Scientist: The surface this nanobody covers is a helix and a neighboring strand on a bacterial DUF5615 domain-containing protein, with hydrophobic side chains lying among charged ones.

The target sequence is: MKLLLDQGLPRSAATLLSEAGIDTVHVAEIGLSAADDRDILQRARDDERVVVTLDADFHALLALSAATSPSVIRIRIERLRAQALTNLLLTVLDEFSEDLEQGVVVTVEPSRVRMRRLPLVKEG

The starting binder is: EVQLVESGGRLVRTGGSLRLSCAASGYTDGNYNDGWFRQAPGKEREVVAAIFTGLGLTWYADSVKGRFTISRDNAKNTVYLQMNSLKPEDTAVYYCARIVIRLQSGGEYRMKIYWGQGTQVTVSS

Co-folded model of the target and the binder:
Amino acid sequence: MKLLLDQGLPRSAATLLSEAGIDTVHVAEIGLSAADDRDILQRARDDERVVVTLDADFHALLALSAATSPSVIRIRIERLRAQALTNLLLTVLDEFSEDLEQGVVVTVEPSRVRMRRLPLVKEG
Amino acid sequence: EVQLVESGGRLVRTGGSLRLSCAASGYTDGNYNDGWFRQAPGKEREVVAAIFTGLGLTWYADSVKGRFTISRDNAKNTVYLQMNSLKPEDTAVYYCARIVIRLQSGGEYRMKIYWGQGTQVTVSS
């Protein structure tokens, strides 16, 4: 399981996750700090990484392109510092790692988690 | 319903050691991970250590790495926190927690945290 952290997430969380045994890079570490979301998705697909983001735009891009990868974890919890974020992501990976390797979007809220399989389709 | 009961908190000297226990009872439907949290007076509750059995990992906050060890005895349904080289800064109420993510009808997962009552650890200088 490999992660790519989007710009809105703490850089130090990538270090903490890597130290815990989860191969993780931040977009700043690979020259993508100012990259378009489409470029981030493509890089994650090429590197076989799950994107972690605060942003809803990745869901829309995956749906418009009918993409089957990469998997995306969207965090909808505000003001997470790196240690709390690391613990949260480890909790999510502990439950959903097999699904995340197969192509899903996971949305994490304070008391619930939603998962949808890729490709995303319009409701119906 | 999961119930968690901590024990083992007491007064110890700086540099001392202490082992906390958290006995879990009741039914847990789904995957879970267990952790230890602490709350010092006037501070927010913080995560100290956690076990991620699905990942085969243990995790520790930076402030306790190398000094604390979390472990689990599945036969006794009990989680332990071995605390060595204790410092006055470790003084807090220690809580065990079980974090459960389970599938609900309609395909949504619910994340719930069960808390114990807490056990006081005091480290004197």
């Amino acid at each position: 399981m490999k992660l790519l952290l989007d710009q809105g997430l703490p850089r130090s969380a990538a270090t903490l996750l890597s130290e815990a045994g989860i191969d993780t890079v931040h977009v700043a570490e690979i020259g993508l700090s100012a990259a378009d979301d489409r470029d981030i998705l493509q890089r994650a697909r090429d590197d076989e990484r799950v994107v972690v983001t605060l942003d809803a735009d990745f869901h829309a891009l995956l749906a418009l392109s009918a993409a089957t990868s990469p998997s995306v974890i969207r965090i909808r919890i505000e003001r997470l510092r790196a240690q709390a974020l690391t613990n949260l992501l480890l909790t999510v990976l502990d439950e959903f790692s097999e699904d995340l390797e197969q192509g899903v979007v996971v949305t994490v809220e304070p008391s619930r988690v939603r998962m949808r399989r890729l490709p995303l389709v319009k409701e119906g | 319903e999961v119930q968690l009961v901590e024990s083992g908190g007491r007064l110890v000297r700086t540099g001392g050691s202490l082992r906390l226990s958290c006995a879990a009872s009741g039914y847990t439907d789904g995957n879970y991970n267990d952790g230890w949290f602490r709350q010092a007076p006037g501070k927010e509750r913080e995560v100290v250590a956690a076990i991620f059995t699905g990942l085969g990992l243990t995790w520790y906050a930076d402030s306790v790495k190398g000094r604390f060890t979390i472990s689990r005895d599945n036969a006794k349904n009990t989680v332990y926190l071995q605390m060595n080289s204790l410092k006055p800064e470790d003084t807090a109420v220690y809580y065990c927690a079980r974090i459960v993510i389970r599938l609900q009808s309609g395909g949504e997962y619910r994340m719930k945290i069960y808390w114990g009552q807490g056990t006081q650890v005091t480290v004197s200088s």

How do they fit together?

Colleague: Numbering runs sequentially along each chain, with no antibody scheme. The binder's CDR2 lies against the target helix around Leu90 and Asp94, CDR1 reaches Glu95, and CDR3 pairs with the target backbone at Ser111 and Val113. All structures and binding effects here are computed, and none has been tested experimentally. The starting binder is the current lead until a design outranks it.

Scientist: Binder Tyr109 rests against target Phe96 and Met115, with a backbone hydrogen bond to Val113. What does Y109D do?

Colleague: That design ranks far lower, with no reliable predicted binding pose. Aspartate probably removes useful aromatic packing and puts a charge beside hydrophobic side chains.

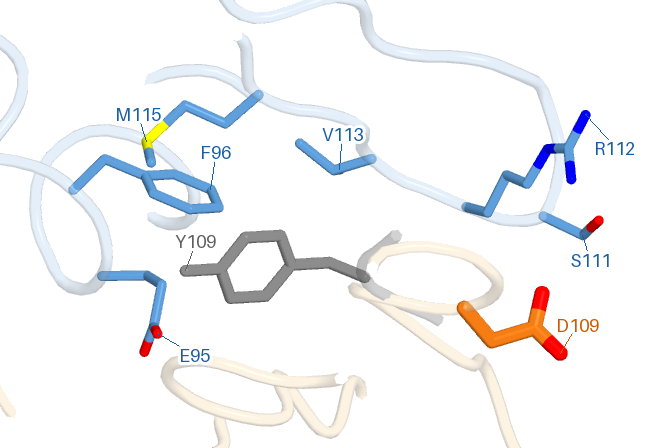
Y109D is shown with the old side chain gray, the new one orange and target residues, including Phe96, Val113 and Met115, blue. The close-ups each come from a single predicted structure, whose polar contacts are dashed; the text follows the consensus of the predictions, so the two can differ.

Scientist: Next door, binder Arg110 only grazes target Ser111 and Arg112. What about R110W?

Colleague: It ranks about level, so the current lead stays. Tryptophan grazes the same residues, and binder Met111 gains contact with target Val113. The larger ring apparently finds little to cover.

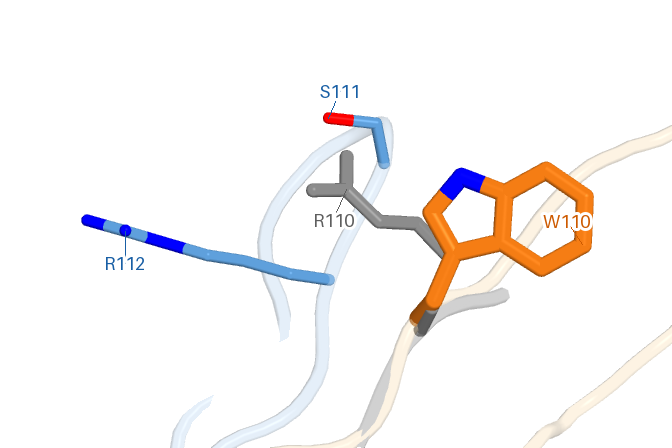
R110W is shown beside target Ser111 and Arg112.

Scientist: Binder Leu57 touches target Ala20 and Ile22, while binder Ile101 meets Glu95 and Phe96. How does L57T/I101L fare?

Colleague: It ranks far lower, and the complex cannot be modeled with confidence. Threonine is smaller and more polar than leucine, and leucine branches differently from isoleucine. Either replacement could spoil the fit.

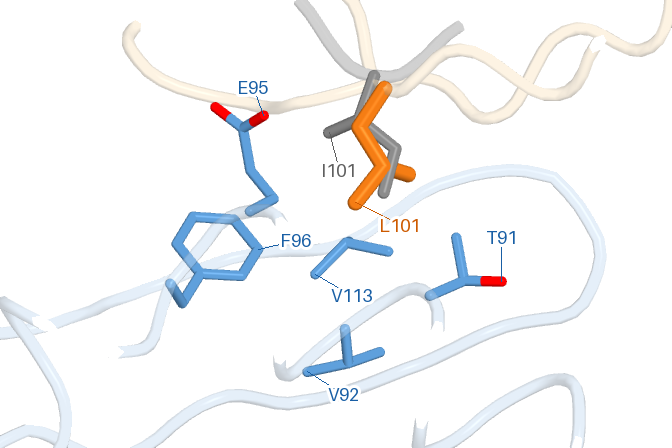
I101L is shown near target Thr91, Glu95 and Phe96.

Scientist: L57K/M111L changes that leucine again, along with binder Met111, which contacts target Leu88 and pairs with the Ser111 backbone. What happens?

Colleague: The ranking drops steeply, with no dependable pose. Lysine may be poorly suited to the nonpolar patch, or leucine may lack methionine's reach, but this design cannot separate the two.

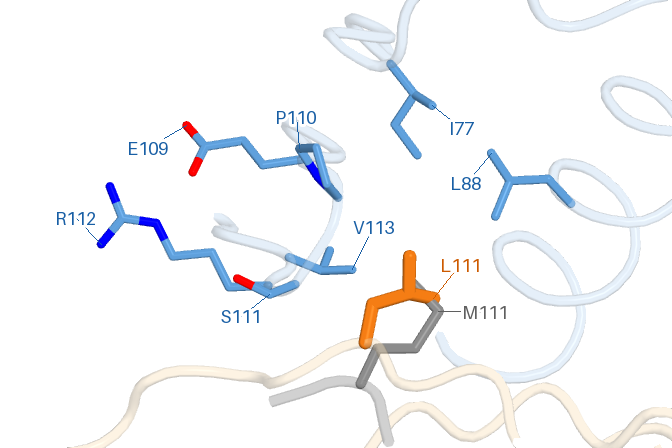
M111L is shown with target Leu88, Ser111 and Val113.

Scientist: And R110Y, at the binder arginine that skims target Ser111 and Arg112?

Colleague: The rank is essentially unchanged, and arginine stays. Tyrosine settles against target Ser111, while binder Val47 gains contact with target Gln83 and binder Met111 with Val113. As with tryptophan, extra contacts bring no clear predicted benefit.

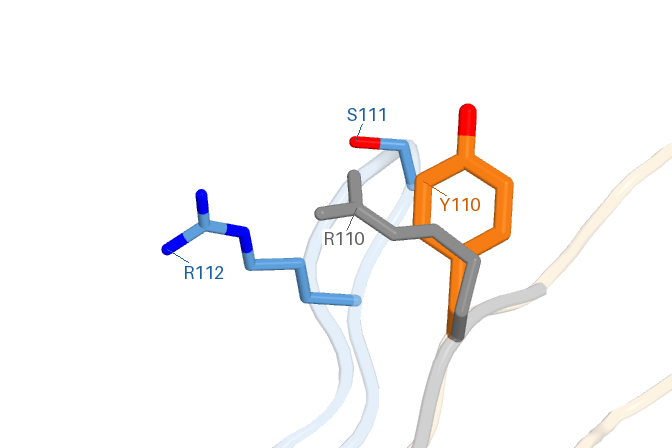
R110Y is shown next to target Ser111 and Arg112.

Scientist: Binder Asn33 lightly touches target Thr91 and Asp94. What if N33V/Y109I replaces both it and the tyrosine lying on target Phe96 and Met115?

Colleague: This ranks far lower, without a trustworthy pose. That fits a need for the aromatic ring at binder position 109, though the valine could also contribute.

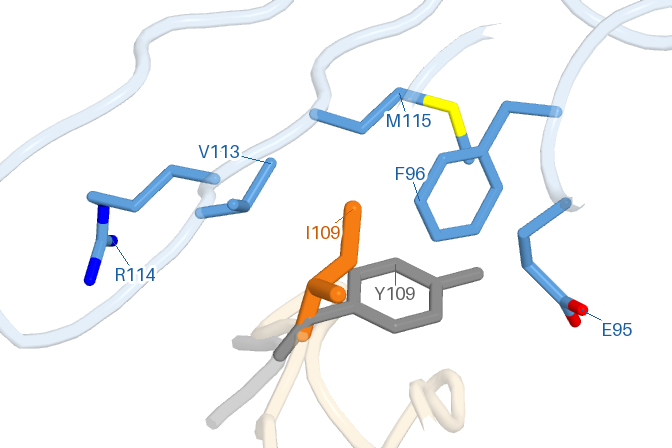
Y109I is shown near target Phe96, Val113 and Met115.

Scientist: N33Y/W59V changes the same asparagine and binder Trp59, which covers target Gln83, Thr86 and Leu90. Where does it rank?

Colleague: Lower than the current lead. Binder Tyr33 packs against target Thr91, but Val59 only brushes the target. Other contacts shift, with binder Phe52 trading target Asp94 for Asn87 and binder Leu55 losing Leu93. Losing tryptophan's broad surface plausibly outweighs the gains, although neither replacement is isolated.

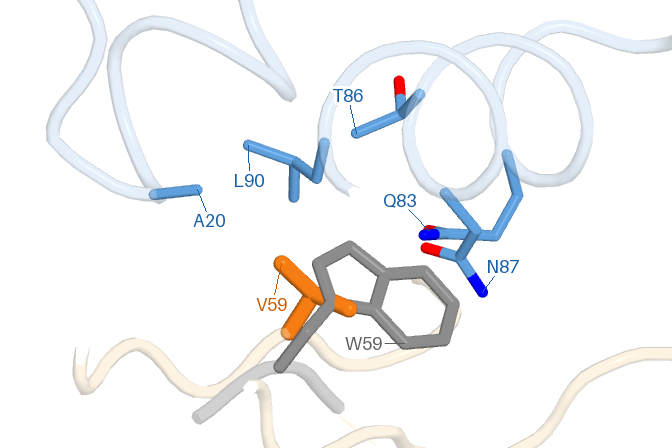
W59V is shown with target Gln83, Thr86, Asn87 and Leu90.

Scientist: Binder Asn31 hydrogen-bonds to target Glu95, and binder Ile99 just reaches Thr91. What comes of N31I/I99P?

Colleague: A much lower rank, and no convincing model of the complex. Isoleucine's side chain cannot hydrogen-bond, and proline may distort the base of CDR3, so either could be responsible.

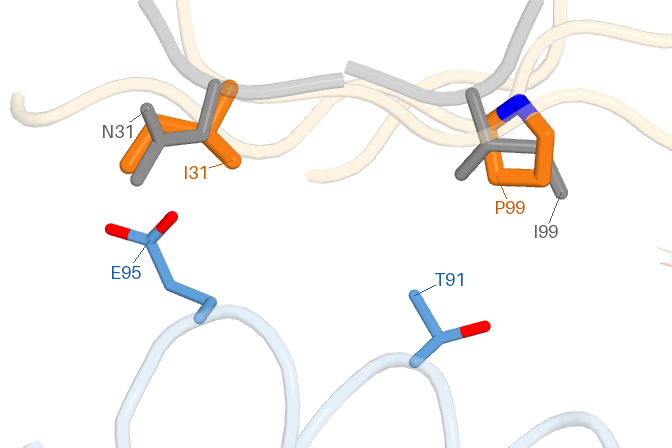
N31I/I99P is shown beside target Thr91 and Glu95.

Scientist: Binder Glu108 lies against target Arg112 and Arg114, forming a salt bridge with Arg112. How about E108Y?

Colleague: It ranks about the same and is not carried forward. Tyrosine keeps contact with target Arg112 but gives up the salt bridge and the Arg114 contact. An aromatic ring against arginine may compensate.

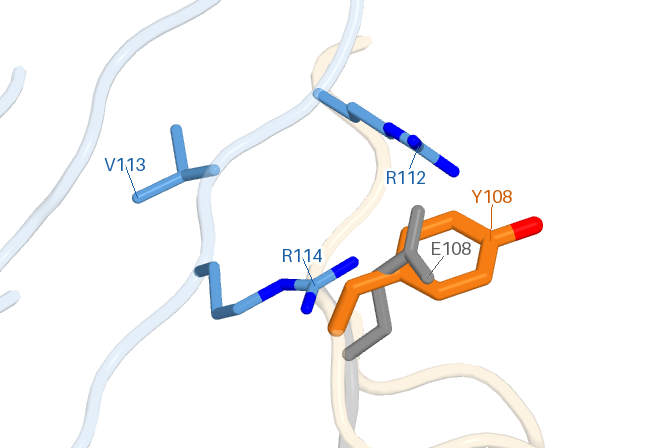
E108Y is shown with target Arg112, Val113 and Arg114.

Scientist: R110S/M111N replaces the binder's loosely engaged arginine and the methionine on target Leu88. What is the result?

Colleague: It falls far below the current lead, and its placement is uncertain. Since position 110 tolerates other replacements, I suspect the polar asparagine beside target Leu88, but serine is not assessed alone.

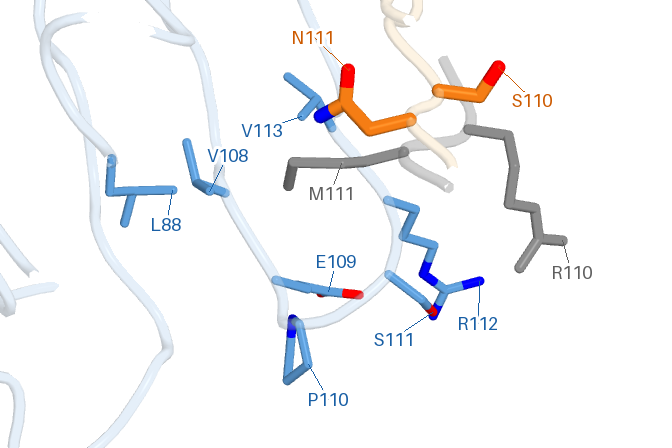
R110S/M111N is laid onto the earlier design's pose, near target Leu88, Ser111 and Arg112.

Scientist: Y109M/M111W keeps hydrophobic side chains where the binder meets target Phe96, Met115 and Leu88. How does it compare?

Colleague: It ranks far lower, with no reliable pose. Hydrophobicity alone seems insufficient here. Methionine lacks tyrosine's flat ring, and tryptophan may be too bulky for position 111.

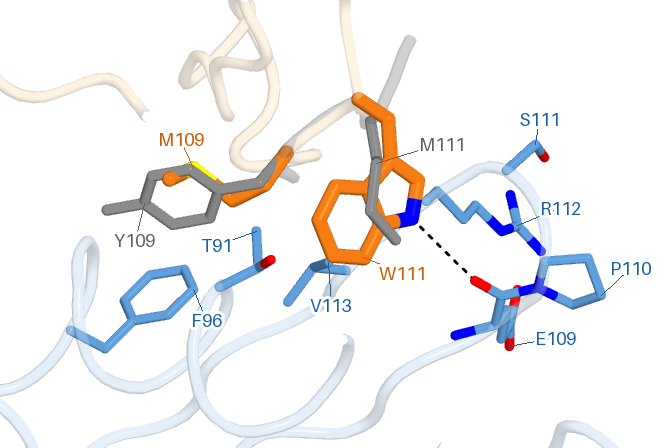
Y109M/M111W is shown near target Phe96, Ser111 and Val113.

Scientist: What does E108R do to the binder glutamate facing target Arg112 and Arg114?

Colleague: That replacement alone sends the design far lower, leaving no credible pose. Repulsion from the target arginines is the likely cause. With neutral tyrosine tolerated, adding positive charge appears more costly than losing the salt bridge.

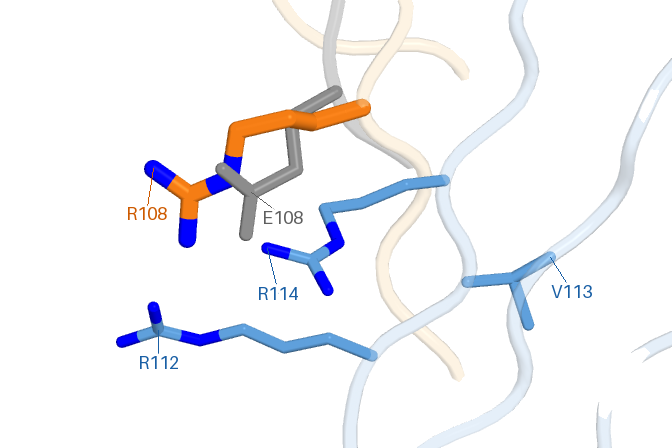
E108R is shown beside target Arg112 and Arg114.

Scientist: Binder Thr53 makes glancing contact with target Asp94. What about T53K/M111E, which also replaces the methionine against target Leu88?

Colleague: Its rank is far lower, and the prediction settles on no clear arrangement. Burying glutamate beside leucine would probably be costly, though the lysine may share the blame.

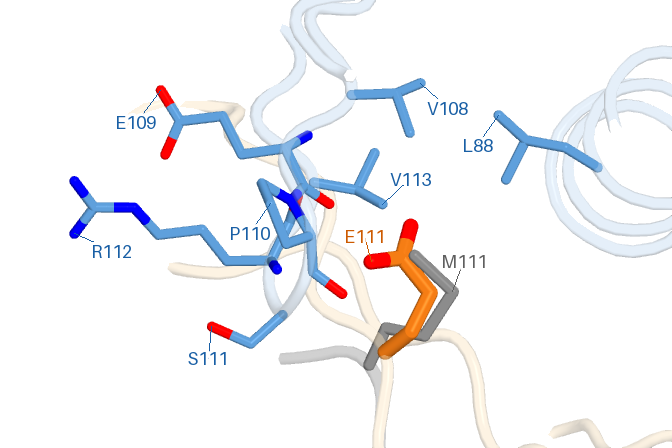
M111E is laid onto the earlier design's pose, near target Leu88, Ser111 and Val113.

Scientist: L57Y/E108F puts rings where the binder's leucine meets target Ala20 and Ile22 and its glutamate meets the arginines. How does that go?

Colleague: It ranks much lower, with no dependable contacts to inspect. Because position 108 accepts tyrosine, crowding at position 57 seems the likelier explanation, though it remains unproven.

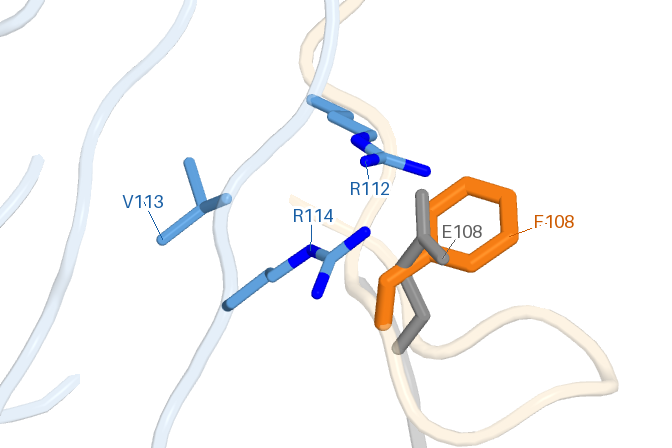
E108F is shown with target Arg112, Val113 and Arg114.

Scientist: Binder Phe52 sits on target Leu90, Thr91 and Asp94. What does F52Y do?

Colleague: It ranks far higher and becomes the current lead. Tyrosine packs against the same residues, while the salt bridge from binder Lys65 to target Glu19 disappears. Those contacts do not explain the gain. Possibly the hydroxyl suits the polar residues along this helix while the ring preserves the packing.

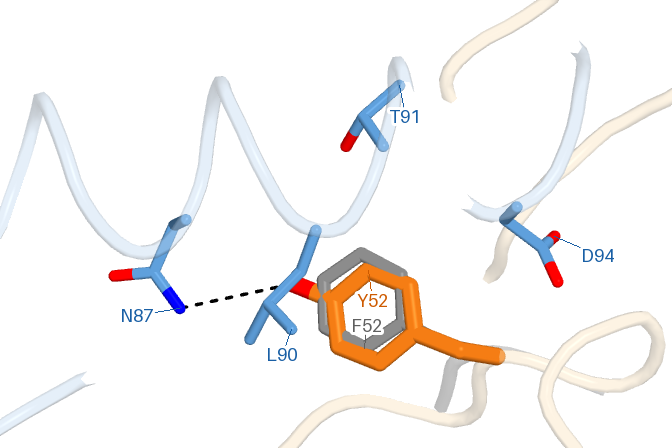
F52Y is shown with target Asn87, Leu90, Thr91 and Asp94.

Scientist: With Tyr52 in place, binder Asn31 hydrogen-bonds to target Glu95, and the backbone of binder Gly54 bonds to Asp94. What about N31H/G54K?

Colleague: The design ranks higher, and both replacements join the current lead. Binder His31 hydrogen-bonds to target Asp94 and touches both Asp94 and Glu95. Binder Lys54 keeps the backbone bond and adds packing against Asp94, while binder Leu55 loses target Leu90. Fuller coverage of this acidic patch may explain the gain, but neither replacement can take sole credit.

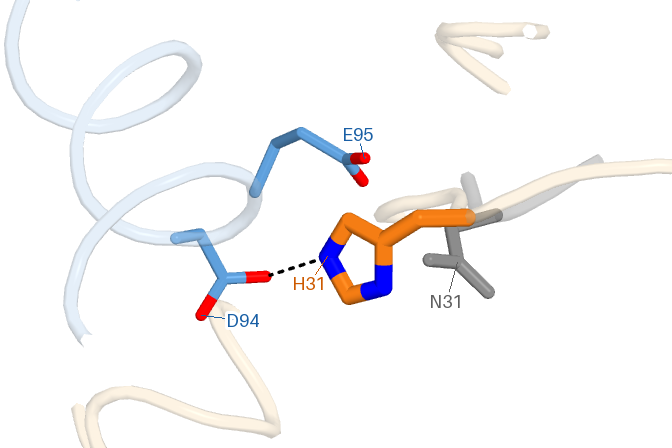
N31H is shown beside target Asp94 and Glu95.

Scientist: In that lead, binder Thr53 has a backbone hydrogen bond to target Asp94, and binder Ile101 rests on Glu95 and Phe96. Where does T53D/I101N land?

Colleague: Lower, so neither replacement is kept. Binder Asp53 retains the backbone bond, and Asn101 hydrogen-bonds to target Glu95 but loses Phe96. Binder Met111 stops packing against target Ser111, and binder Asp62 no longer sits close to the like-charged target Glu19. Lost hydrophobic contact, or added negative charge near target Asp94, could outweigh the new bond.

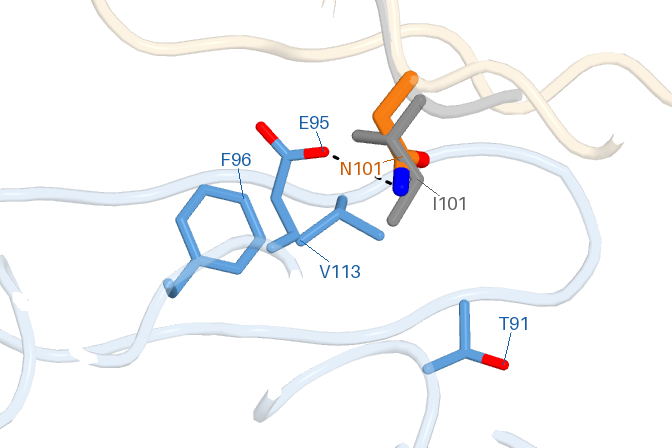
I101N is shown near target Thr91, Glu95 and Phe96.

Scientist: Binder Gln104 and Ile113, both in CDR3, have no consistent contact with the target. What happens with Q104I/I113T?

Colleague: This design ranks higher and takes over as the current lead. Neither new residue steadily touches the target, so contacts offer no explanation. An effect on the loop's shape is possible.

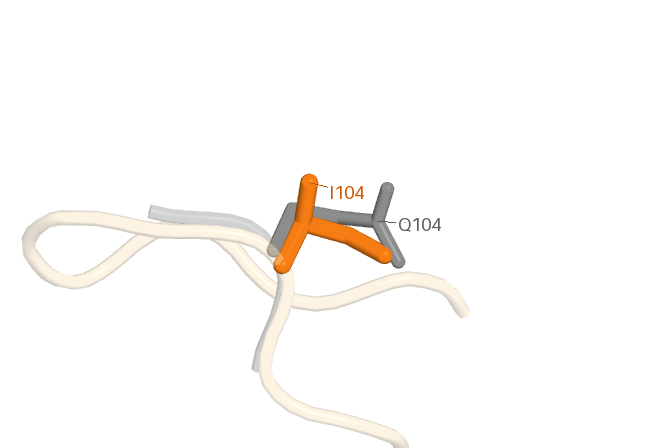
Q104I is shown with no target residue close enough to be drawn.

Scientist: Which design is best overall?

Colleague: The one carrying N31H/F52Y/G54K/Q104I/I113T, which ranks far higher than the start and has a confidently predicted interface.

Its sequence is: EVQLVESGGRLVRTGGSLRLSCAASGYTDGHYNDGWFRQAPGKEREVVAAIYTKLGLTWYADSVKGRFTISRDNAKNTVYLQMNSLKPEDTAVYYCARIVIRLISGGEYRMKTYWGQGTQVTVSS

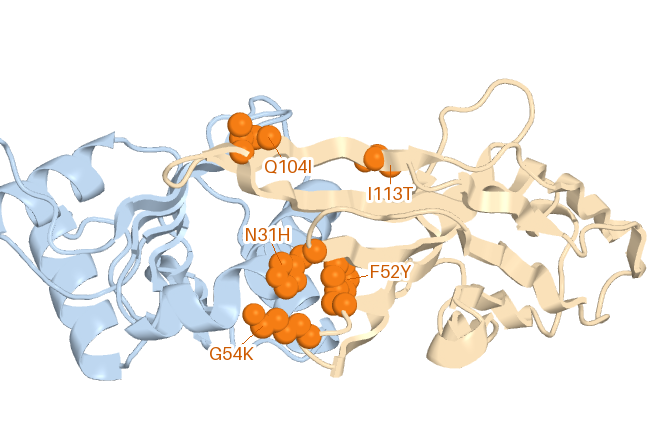
The whole final complex is shown with the target pale blue, the binder pale orange and side chains that differ from the start as orange spheres.

Scientist: So what does this target want from a binder?

Colleague: Along the helix, the predictions favor aromatic packing with polar groups alongside. Binder Tyr52 gives the clearest gain, covering target Leu90, Thr91 and Asp94 and, in the final model, hydrogen-bonding to Asn87. Binder Trp59 also covers Leu90, while Leu55 and Leu57 meet target Ile22. The acidic Asp94 and Glu95 of the target suit hydrogen-bond donors and basic residues, with binder His31, Asn33 and Lys54 gathered around them.

Along the strand, they favor backbone pairing through binder Gly107, Tyr109 and Met111, supported by well-fitted hydrophobic side chains: Tyr109 and Ile101 on target Phe96, and Met111 on target Leu88. Binder position 108 accepts glutamate or tyrosine, and position 110 tolerates large aromatics. Away from the interface, binder Ile104 and Thr113 are favored as a pair.

The predictions argue most directly against aspartate at binder position 109 and arginine at 108. Designs replacing binder Leu57, Trp59, Ile101 or Met111 also rank lower, always with a second replacement present, so the cautious choice is to preserve those side chains.